Refining a minibinder against ureidoglycolate lyase

The target is a bacterial ureidoglycolate lyase, and the binder is a 68-residue miniprotein.

Target sequence: MRIEIKPKPLTREAFKKFGEVIEKEGRESMIINRGSAEKFYEVCNMDANEKGVKSILHIYIGKGREFPLHINMLEKHPYFSQTFVPRSKEPFYCVVALGGREPDLSTLEIFKTNGDQGVHLNRGTWHFPLICIEDKQEFIVLDGVGINLDEKKVIECVEYNMQDKEIFLIKD

Starting binder: ETIDVDNASMEEIRRVGRELLAELAKAGPEDRARIRSDLSLVLLAYRTQFGIDDAPDGAERLAADLRQ

The predicted pose of the binder on its target:
């Protein structure tokens, strides 16, 4: 069965079961520092509090994908959240699904950002790796890394192979 | 045995879904996971091709649709 999916606009309401949308639109703010800044409170909460997990900030430079894009795998981070904050106005795509040990593909959703949005994935959310539309899109990425304590390793990433599923993201 | 969703109609998706539900009803434990996986694809196709946004458990809605 070949399934072709056009992305839908990213909104906080549509995304709330997967994570948070990093944006200022529609959020409350306060003028601080005697008028020198406007602060938008508590956009999301970083989740890396498990024993043996360290919170880490990365910089990603993404490569533009070829479309239609075969969604041939999903991954999840069982012990930390993952946050992507773009450093440019270029939109990008986000593919997510609910599920436990395996993704529930009936819940799979594909979103397109509007140029002013980042994404925050709740820990354990099934997702496809970063999908850039243009080459060299830059992101600040906040997630976790496993600290090797007493020979135990935190599983940072669980992968699900779905190459046999013909699910394709259609560029929009 | 699988439908080509890029050419599928509502009736074709319903037909495949009905067959999978009937197969599931009489399946042993070893086959249930495969049948549920196939049914999840039918539900995804149903939602994305026809714009019916279902609750996280869309199988019941599809089953209700197919009983007509």
């Amino acid at each position: 069965m070949r399934i072709e999916i056009k992305p839908k606009p990213l909104t906080r309401e549509a995304f709330k079961k997967f994570g948070e949308v990093i944006e200022k639109e529609g959020r409350e703010s306060m003028i601080i520092n005697r008028g020198s800044a406007e602060k938008f409170y508590e956009v999301c909460n970083m989740d890396a509090n498990e024993k043996g997990v360290k919170s880490i900030l990365h910089i990603y430079i993404g490569k533009g994908r070829e479309f239609p894009l075969h969604i041939n795998m999903l991954e999840k981070h069982p012990y930390f959240s993952q946050t992507f904050v773009p450093r440019s106005k270029e939109p990008f795509y986000c593919v997510v699904a609910l599920g436990g040990r395996e993704p529930d593909l009936s819940t799979l959703e594909i979103f397109k950002t509007n140029g002013d949005q980042g994404v925050h994935l709740n820990r354990g959310t099934w997702h496809f790796p970063l999908i850039c539309i243009e080459d060299k899109q830059e992101f600040i990425v906040l997630d976790g890394v496993g600290i090797n304590l007493d020979e135990k390793k935190v599983i940072e990433c669980v992968e699900y192979n779905m190459q046999d599923k013909e699910i394709f993201l259609i560029k929009d | 045995e699988t439908i080509d969703v890029d050419n599928a109609s509502m009736e074709e998706i319903r037909r495949v879904g009905r067959e999978l539900l009937a197969e599931l009803a009489k399946a042993g434990p070893e086959d249930r996971a495969r049948i549920r996986s196939d049914l999840s694809l039918v539900l995804l196709a149903y939602r994305t091709q026809f714009g019916i946004d279902d609750a996280p458990d869309g199988a019941e809605r599809l089953a209700a649709d197919l009983r007509q």

The site spans the target's N-terminal segment, M1 to K6, and the stretch from D104 to E109, along with K17, K165 and I167. Every structure and effect on binding here comes from computer prediction, with nothing measured. Each design mutates the best one so far, the incumbent, and is judged against it.

We begin with L44Y in the binder's second helix, where leucine packs against target I3, I5, L108 and I167. The predicted call: far worse. The model finds no reliable binding pose, perhaps because this hydrophobic cluster cannot accommodate a large ring with a polar tip.

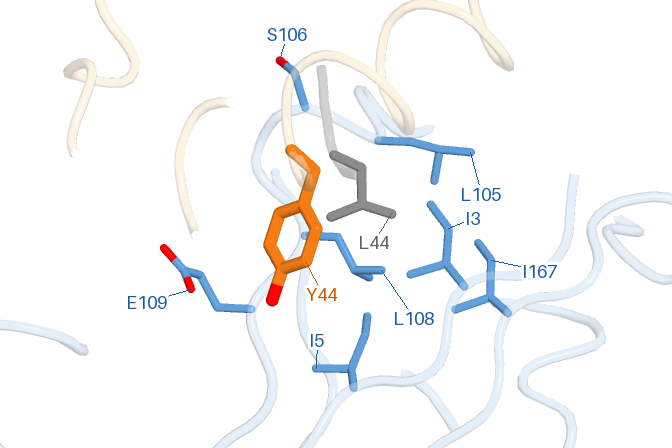
Binder mutation L44Y near target I3, I5, L108 and I167, with the old side chain gray, the new one orange and target residues blue. Throughout, dashed lines are the polar contacts of just the one model drawn; some don't hold up in repeat predictions, and the text doesn't count them.

L43E changes the neighboring leucine, which rests on target S106. Modelling places it far below the incumbent, without a dependable pose. Covering S106 with a carboxylate may cost too much in lost hydration.

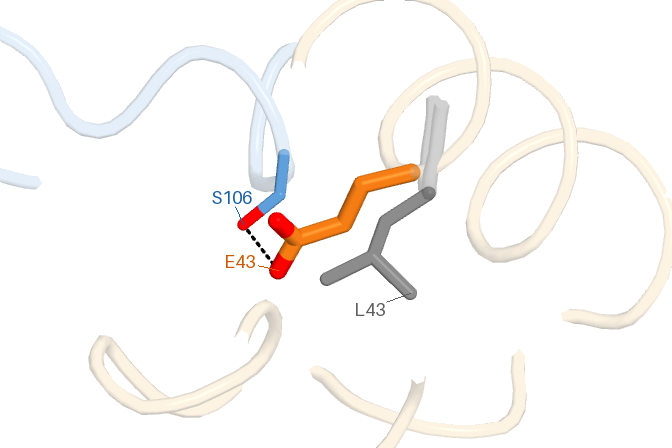
L43E beside target S106.

T2H replaces a threonine in the binder's short strand that only grazes target M1. It likely leaves complex formation unaffected. Histidine finds no lasting partner, and we keep threonine.

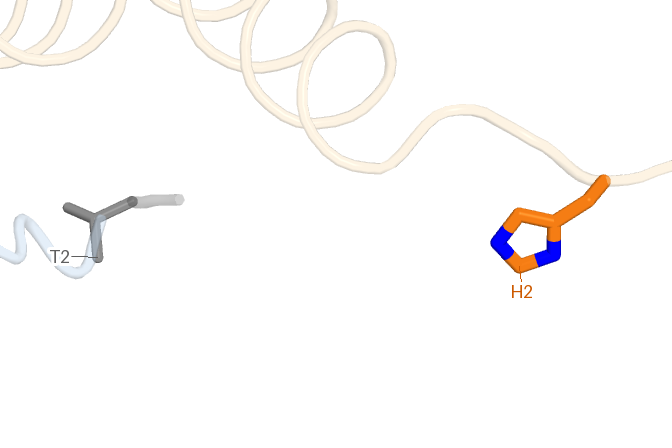
T2H, with the old binder overlaid on the new pose and no target residue close enough to draw.

Next along the strand, I3L alters an isoleucine lying against target M1. Once it is introduced, the binder is predicted to be neither tighter nor weaker. Leucine just brushes target E4, and binder L41 loses touch with target I3. These changes seem to cost little, but the incumbent stays.

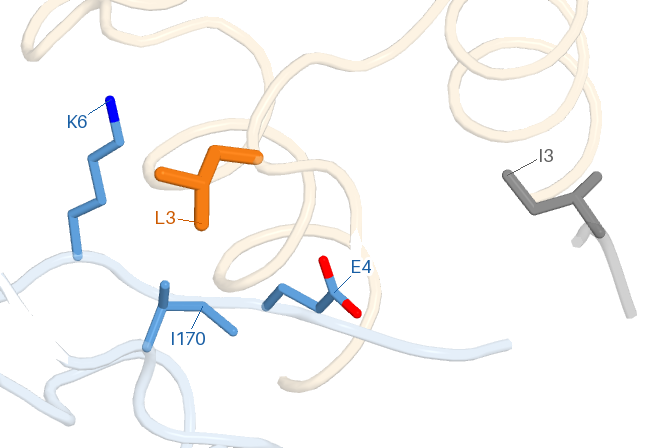
I3L near target E4, K6 and I170, with the old binder overlaid on the new pose.

Consider D6Q with S40A. The binder's loop aspartate sits near the like-charged target E4, while its helical serine skims target D104, L105 and S106. The pair is predicted to help binding and becomes the incumbent. Q6 now packs on E4, and A40 on S106. Relieved repulsion and a snugger nonpolar contact are both plausible, though we cannot separate them.

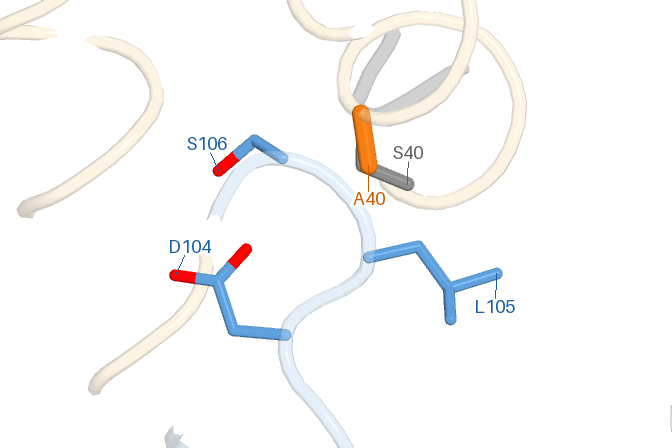
S40A beside target D104, L105 and S106.

The next design combines L43Q, L44F, R47Q and L66Q. Binder L43 touches target S106, L44 meets I3, I5 and L108, R47 hydrogen-bonds to the backbone of S106 and L108, and L66 lightly contacts D104 and S106. The computed call: far worse. No credible pose emerges. Three central contacts change together, so no single mutation can be blamed.

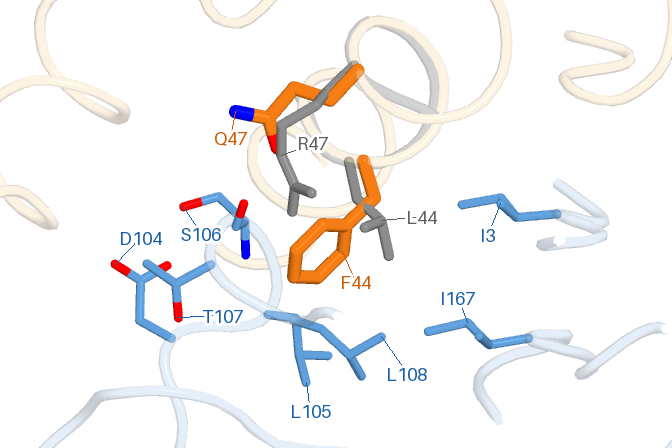
L44F and R47Q near target I3, L105, S106 and L108, with the variant overlaid on the earlier pose.

T48W replaces a second-helix threonine that leans on target I5. The prediction puts it far below the incumbent. The binder cannot be placed with confidence, possibly because the indole needs more room than there is.

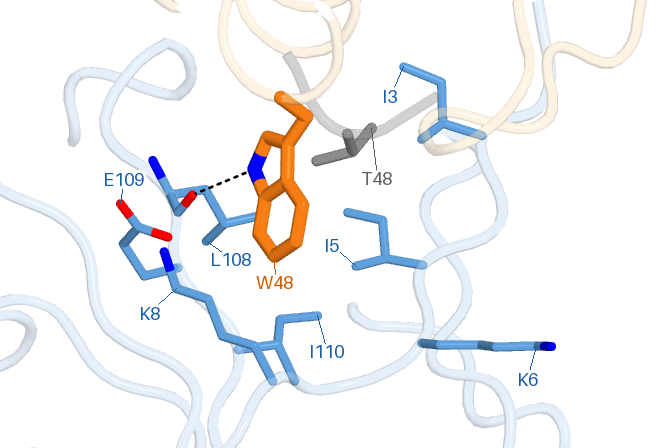
T48W near target I5, L108 and E109.

T48Y puts tyrosine in place of that same threonine against target I5. It likely disfavors complex formation strongly. The pose is again uncertain, and the two results suggest that aromatic bulk fits poorly here.

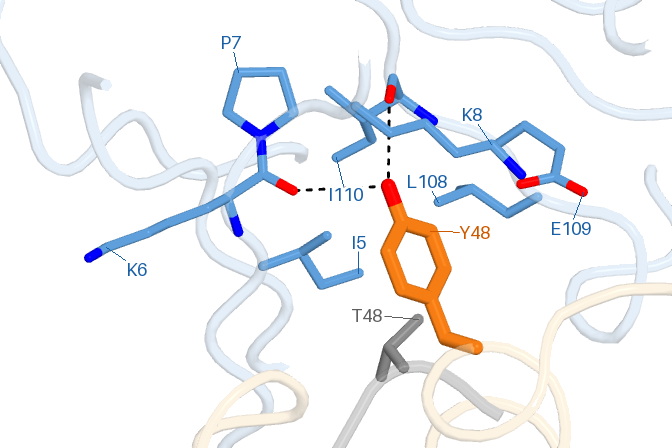
T48Y near target I5, K6 and L108.

A45H comes with R67L. The alanine packs on target I3, and the third-helix arginine reaches just to D104 and T107. With both introduced, the binder is predicted to be much weaker and has no trustworthy pose. Histidine may crowd I3, although R67L could also contribute.

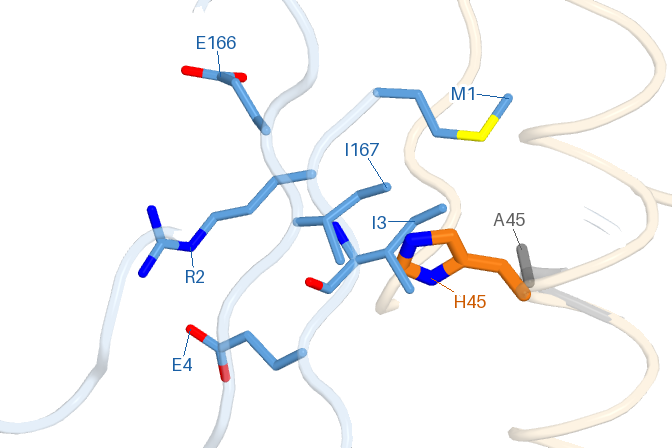
A45H near target M1, I3 and I167, with the variant overlaid on the earlier pose.

Take Q6D, A40P, T48L and A64E together. The first three original residues contact target E4, S106 and I5 respectively, while A64 has no steady partner. The set is expected to hurt binding severely, and no convincing complex forms. Proline could distort the helix, and aspartate restores a negative charge near E4, but neither effect is isolated.

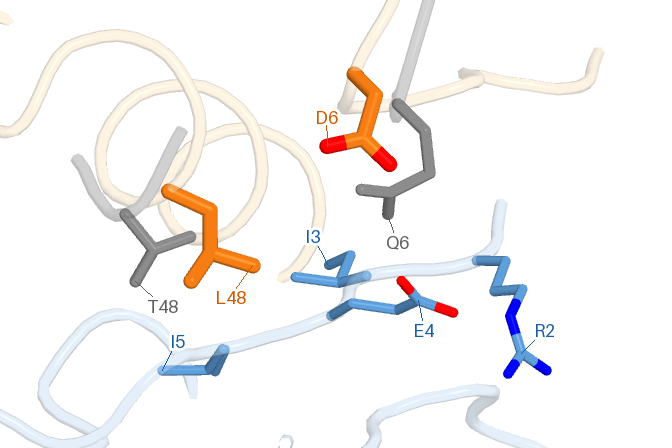
Q6D and T48L near target I3, E4 and I5, with the variant overlaid on the earlier pose.

L44E returns to the leucine nestled among target I3, I5 and L108. The predicted call: far worse, with no reliable pose. Burying a charge among hydrocarbons is probably costly. Alongside the tyrosine result, this suggests that both shape and nonpolar character matter at position 44.

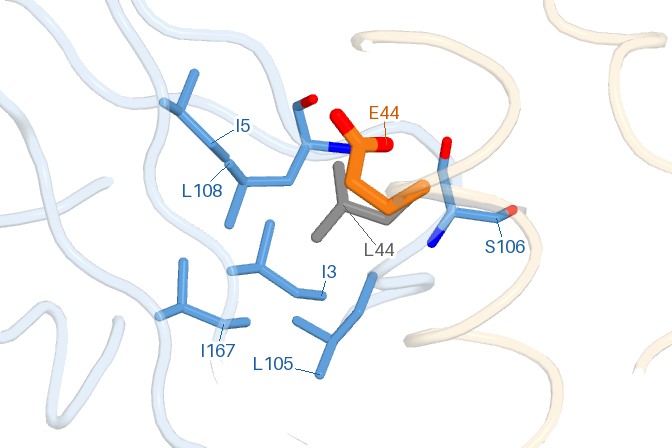
L44E among target I3, I5, L108 and I167, with the variant overlaid on the earlier pose.

F50E changes a second-helix phenylalanine with no stable target contact. Modelling ranks it above the incumbent, which it replaces. Glutamate makes no steady contact either. Elsewhere, binder N7 packs on target E4 and hydrogen-bonds to its backbone, and A8 meets target M1. Binder V5, Q6 and S37 let go of M1, E4 and K165 respectively. Any benefit appears indirect.

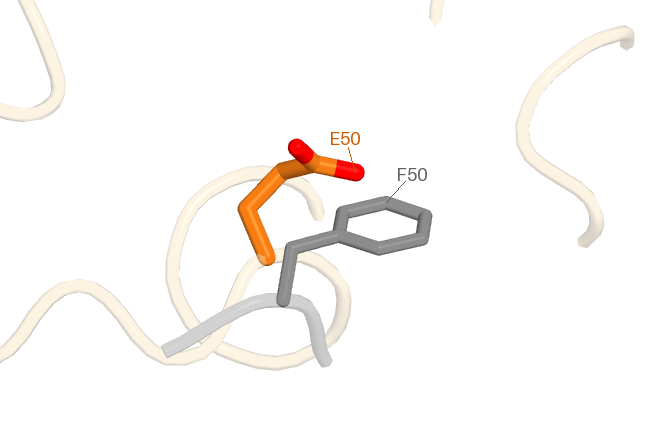
F50E, with no target residue close enough to draw.

D38E and P56A alter the second and third helices, where neither original residue holds on to the target. The pair likely favors complex formation and is carried forward. The pose shifts, with E38 packing on target M1 and hydrogen-bonding to its backbone, while A56 remains unengaged. Binder E1 forms a backbone hydrogen bond with target R2, T2 packs on R2 and E4, and the recent N7 and A8 contacts disappear. Glutamate's reach may help, or losing proline may reposition the binder.

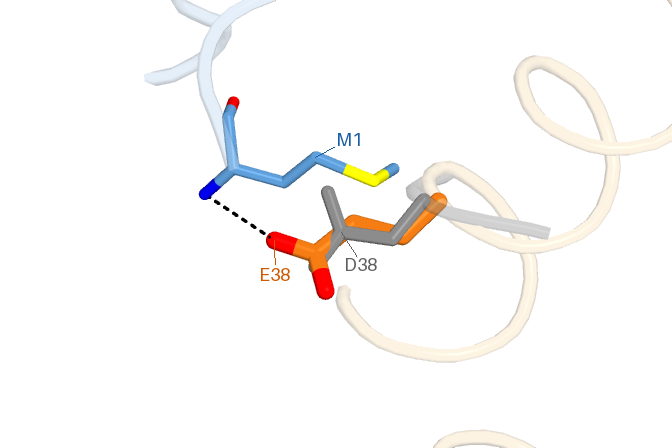
D38E beside target M1, with the old binder overlaid on the new pose.

R47K replaces an arginine that hydrogen-bonds to the target's S106 backbone and forms a salt bridge with E109, while lying near positively charged K17. Once it is introduced, the binder is predicted to be tighter, giving a new incumbent. Lysine keeps the backbone bond but loses both the salt bridge and the closeness to K17. Easing that repulsion may outweigh the lost ion pair.

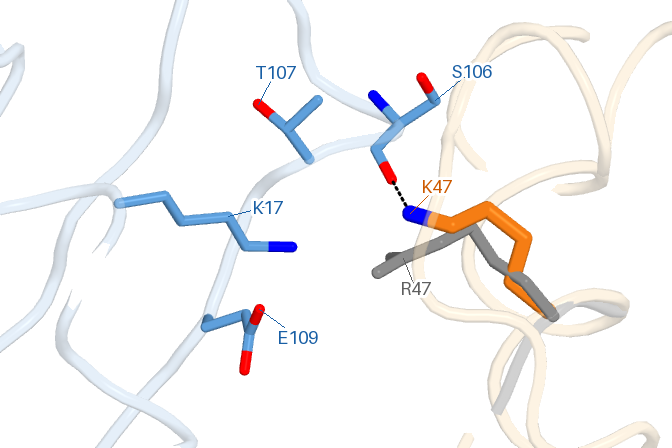
R47K near target K17, S106, T107 and E109.

Now consider E19R, E30A, E38D and L62F. Of the original residues, only E38 has a steady contact, against target M1. The combination is predicted to help binding, and we keep all four. The restored D38 still packs on M1 and adds a salt bridge to target K165, which also gains hydrogen bonds from binder S37 and the R34 backbone. The other three mutated positions stay unengaged. Aspartate may suit the shifted pose, though the gain belongs to the whole set.

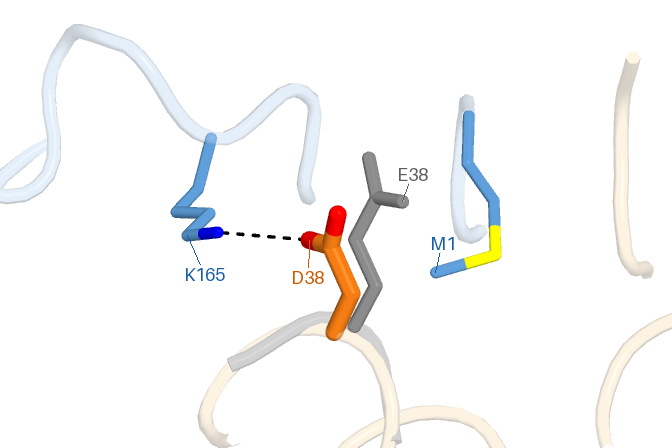
E38D beside target M1 and K165.

N7K changes a loop asparagine in glancing contact with target K6. The computed call: worse, so the incumbent stands. The new lysine lies close to K6, and the two positive charges probably repel.

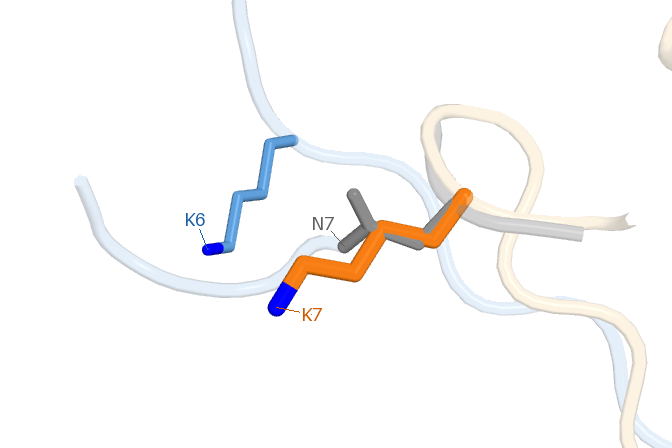
N7K beside target K6.

E12Q neutralizes a first-helix glutamate with no lasting target contact. The prediction places it above the incumbent, and it is kept. Glutamine is equally unengaged, but binder D4 no longer sits near the like-charged target E4. That may help, although the contacts do not explain how it comes about.

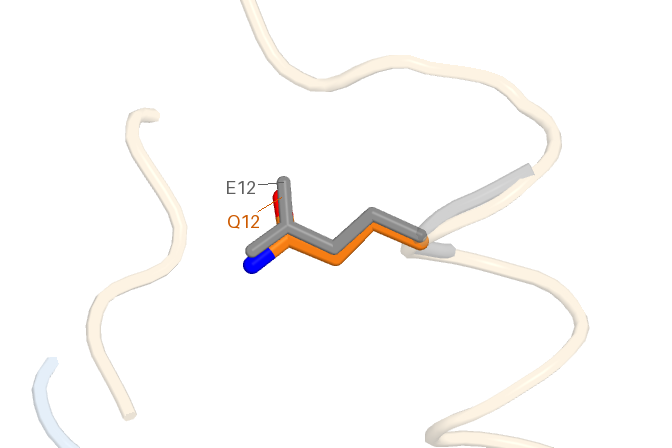
E12Q, with no target residue close enough to draw.

This design is the best overall, predicted to bind far better than the start and with a confidently modelled interface. It carries D6Q, E12Q, E19R, E30A, S40A, R47K, F50E, P56A and L62F.

Final binder: ETIDVQNASMEQIRRVGRRLLAELAKAGPADRARIRSDLALVLLAYKTQEGIDDAADGAERFAADLRQ

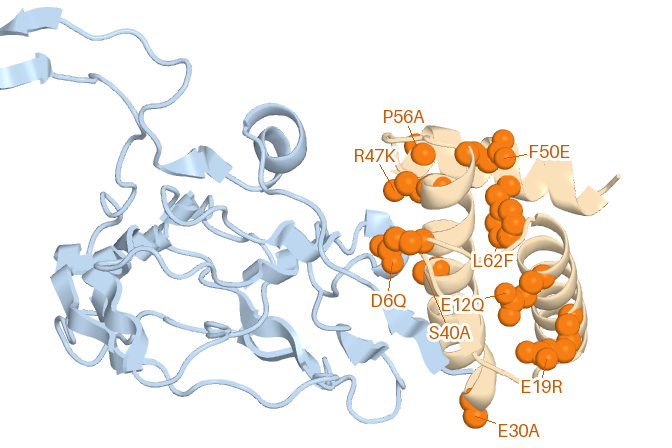
The final complex, with the target pale blue, the binder pale orange and side chains that differ from the start as orange spheres.

For this target, the predictions favor a binder whose N-terminal segment pairs backbone to backbone with target R2 and E4, beside a helix with a compact nonpolar face. On that helix, L41 covers target M1, I3, L105 and I167, V42 meets M1, and A40, L43 and L44 cover the stretch from L105 to L108. Leucine is preferred at binder positions 43 and 44, and small side chains look safest at 40, 45 and 48.

Around this core, the predictions favor neutral glutamine at binder position 6, aspartate at 38 and serine at 37 to engage target K165, and lysine at 47 to bond with the S106 backbone. Binder D53 adds a salt bridge to target K17. They disfavor acidic residues at 43 or 44, aromatic rings at 44 or 48, and a positive charge beside target K6, and they hint that like charges near target E4 and K17 are also best avoided.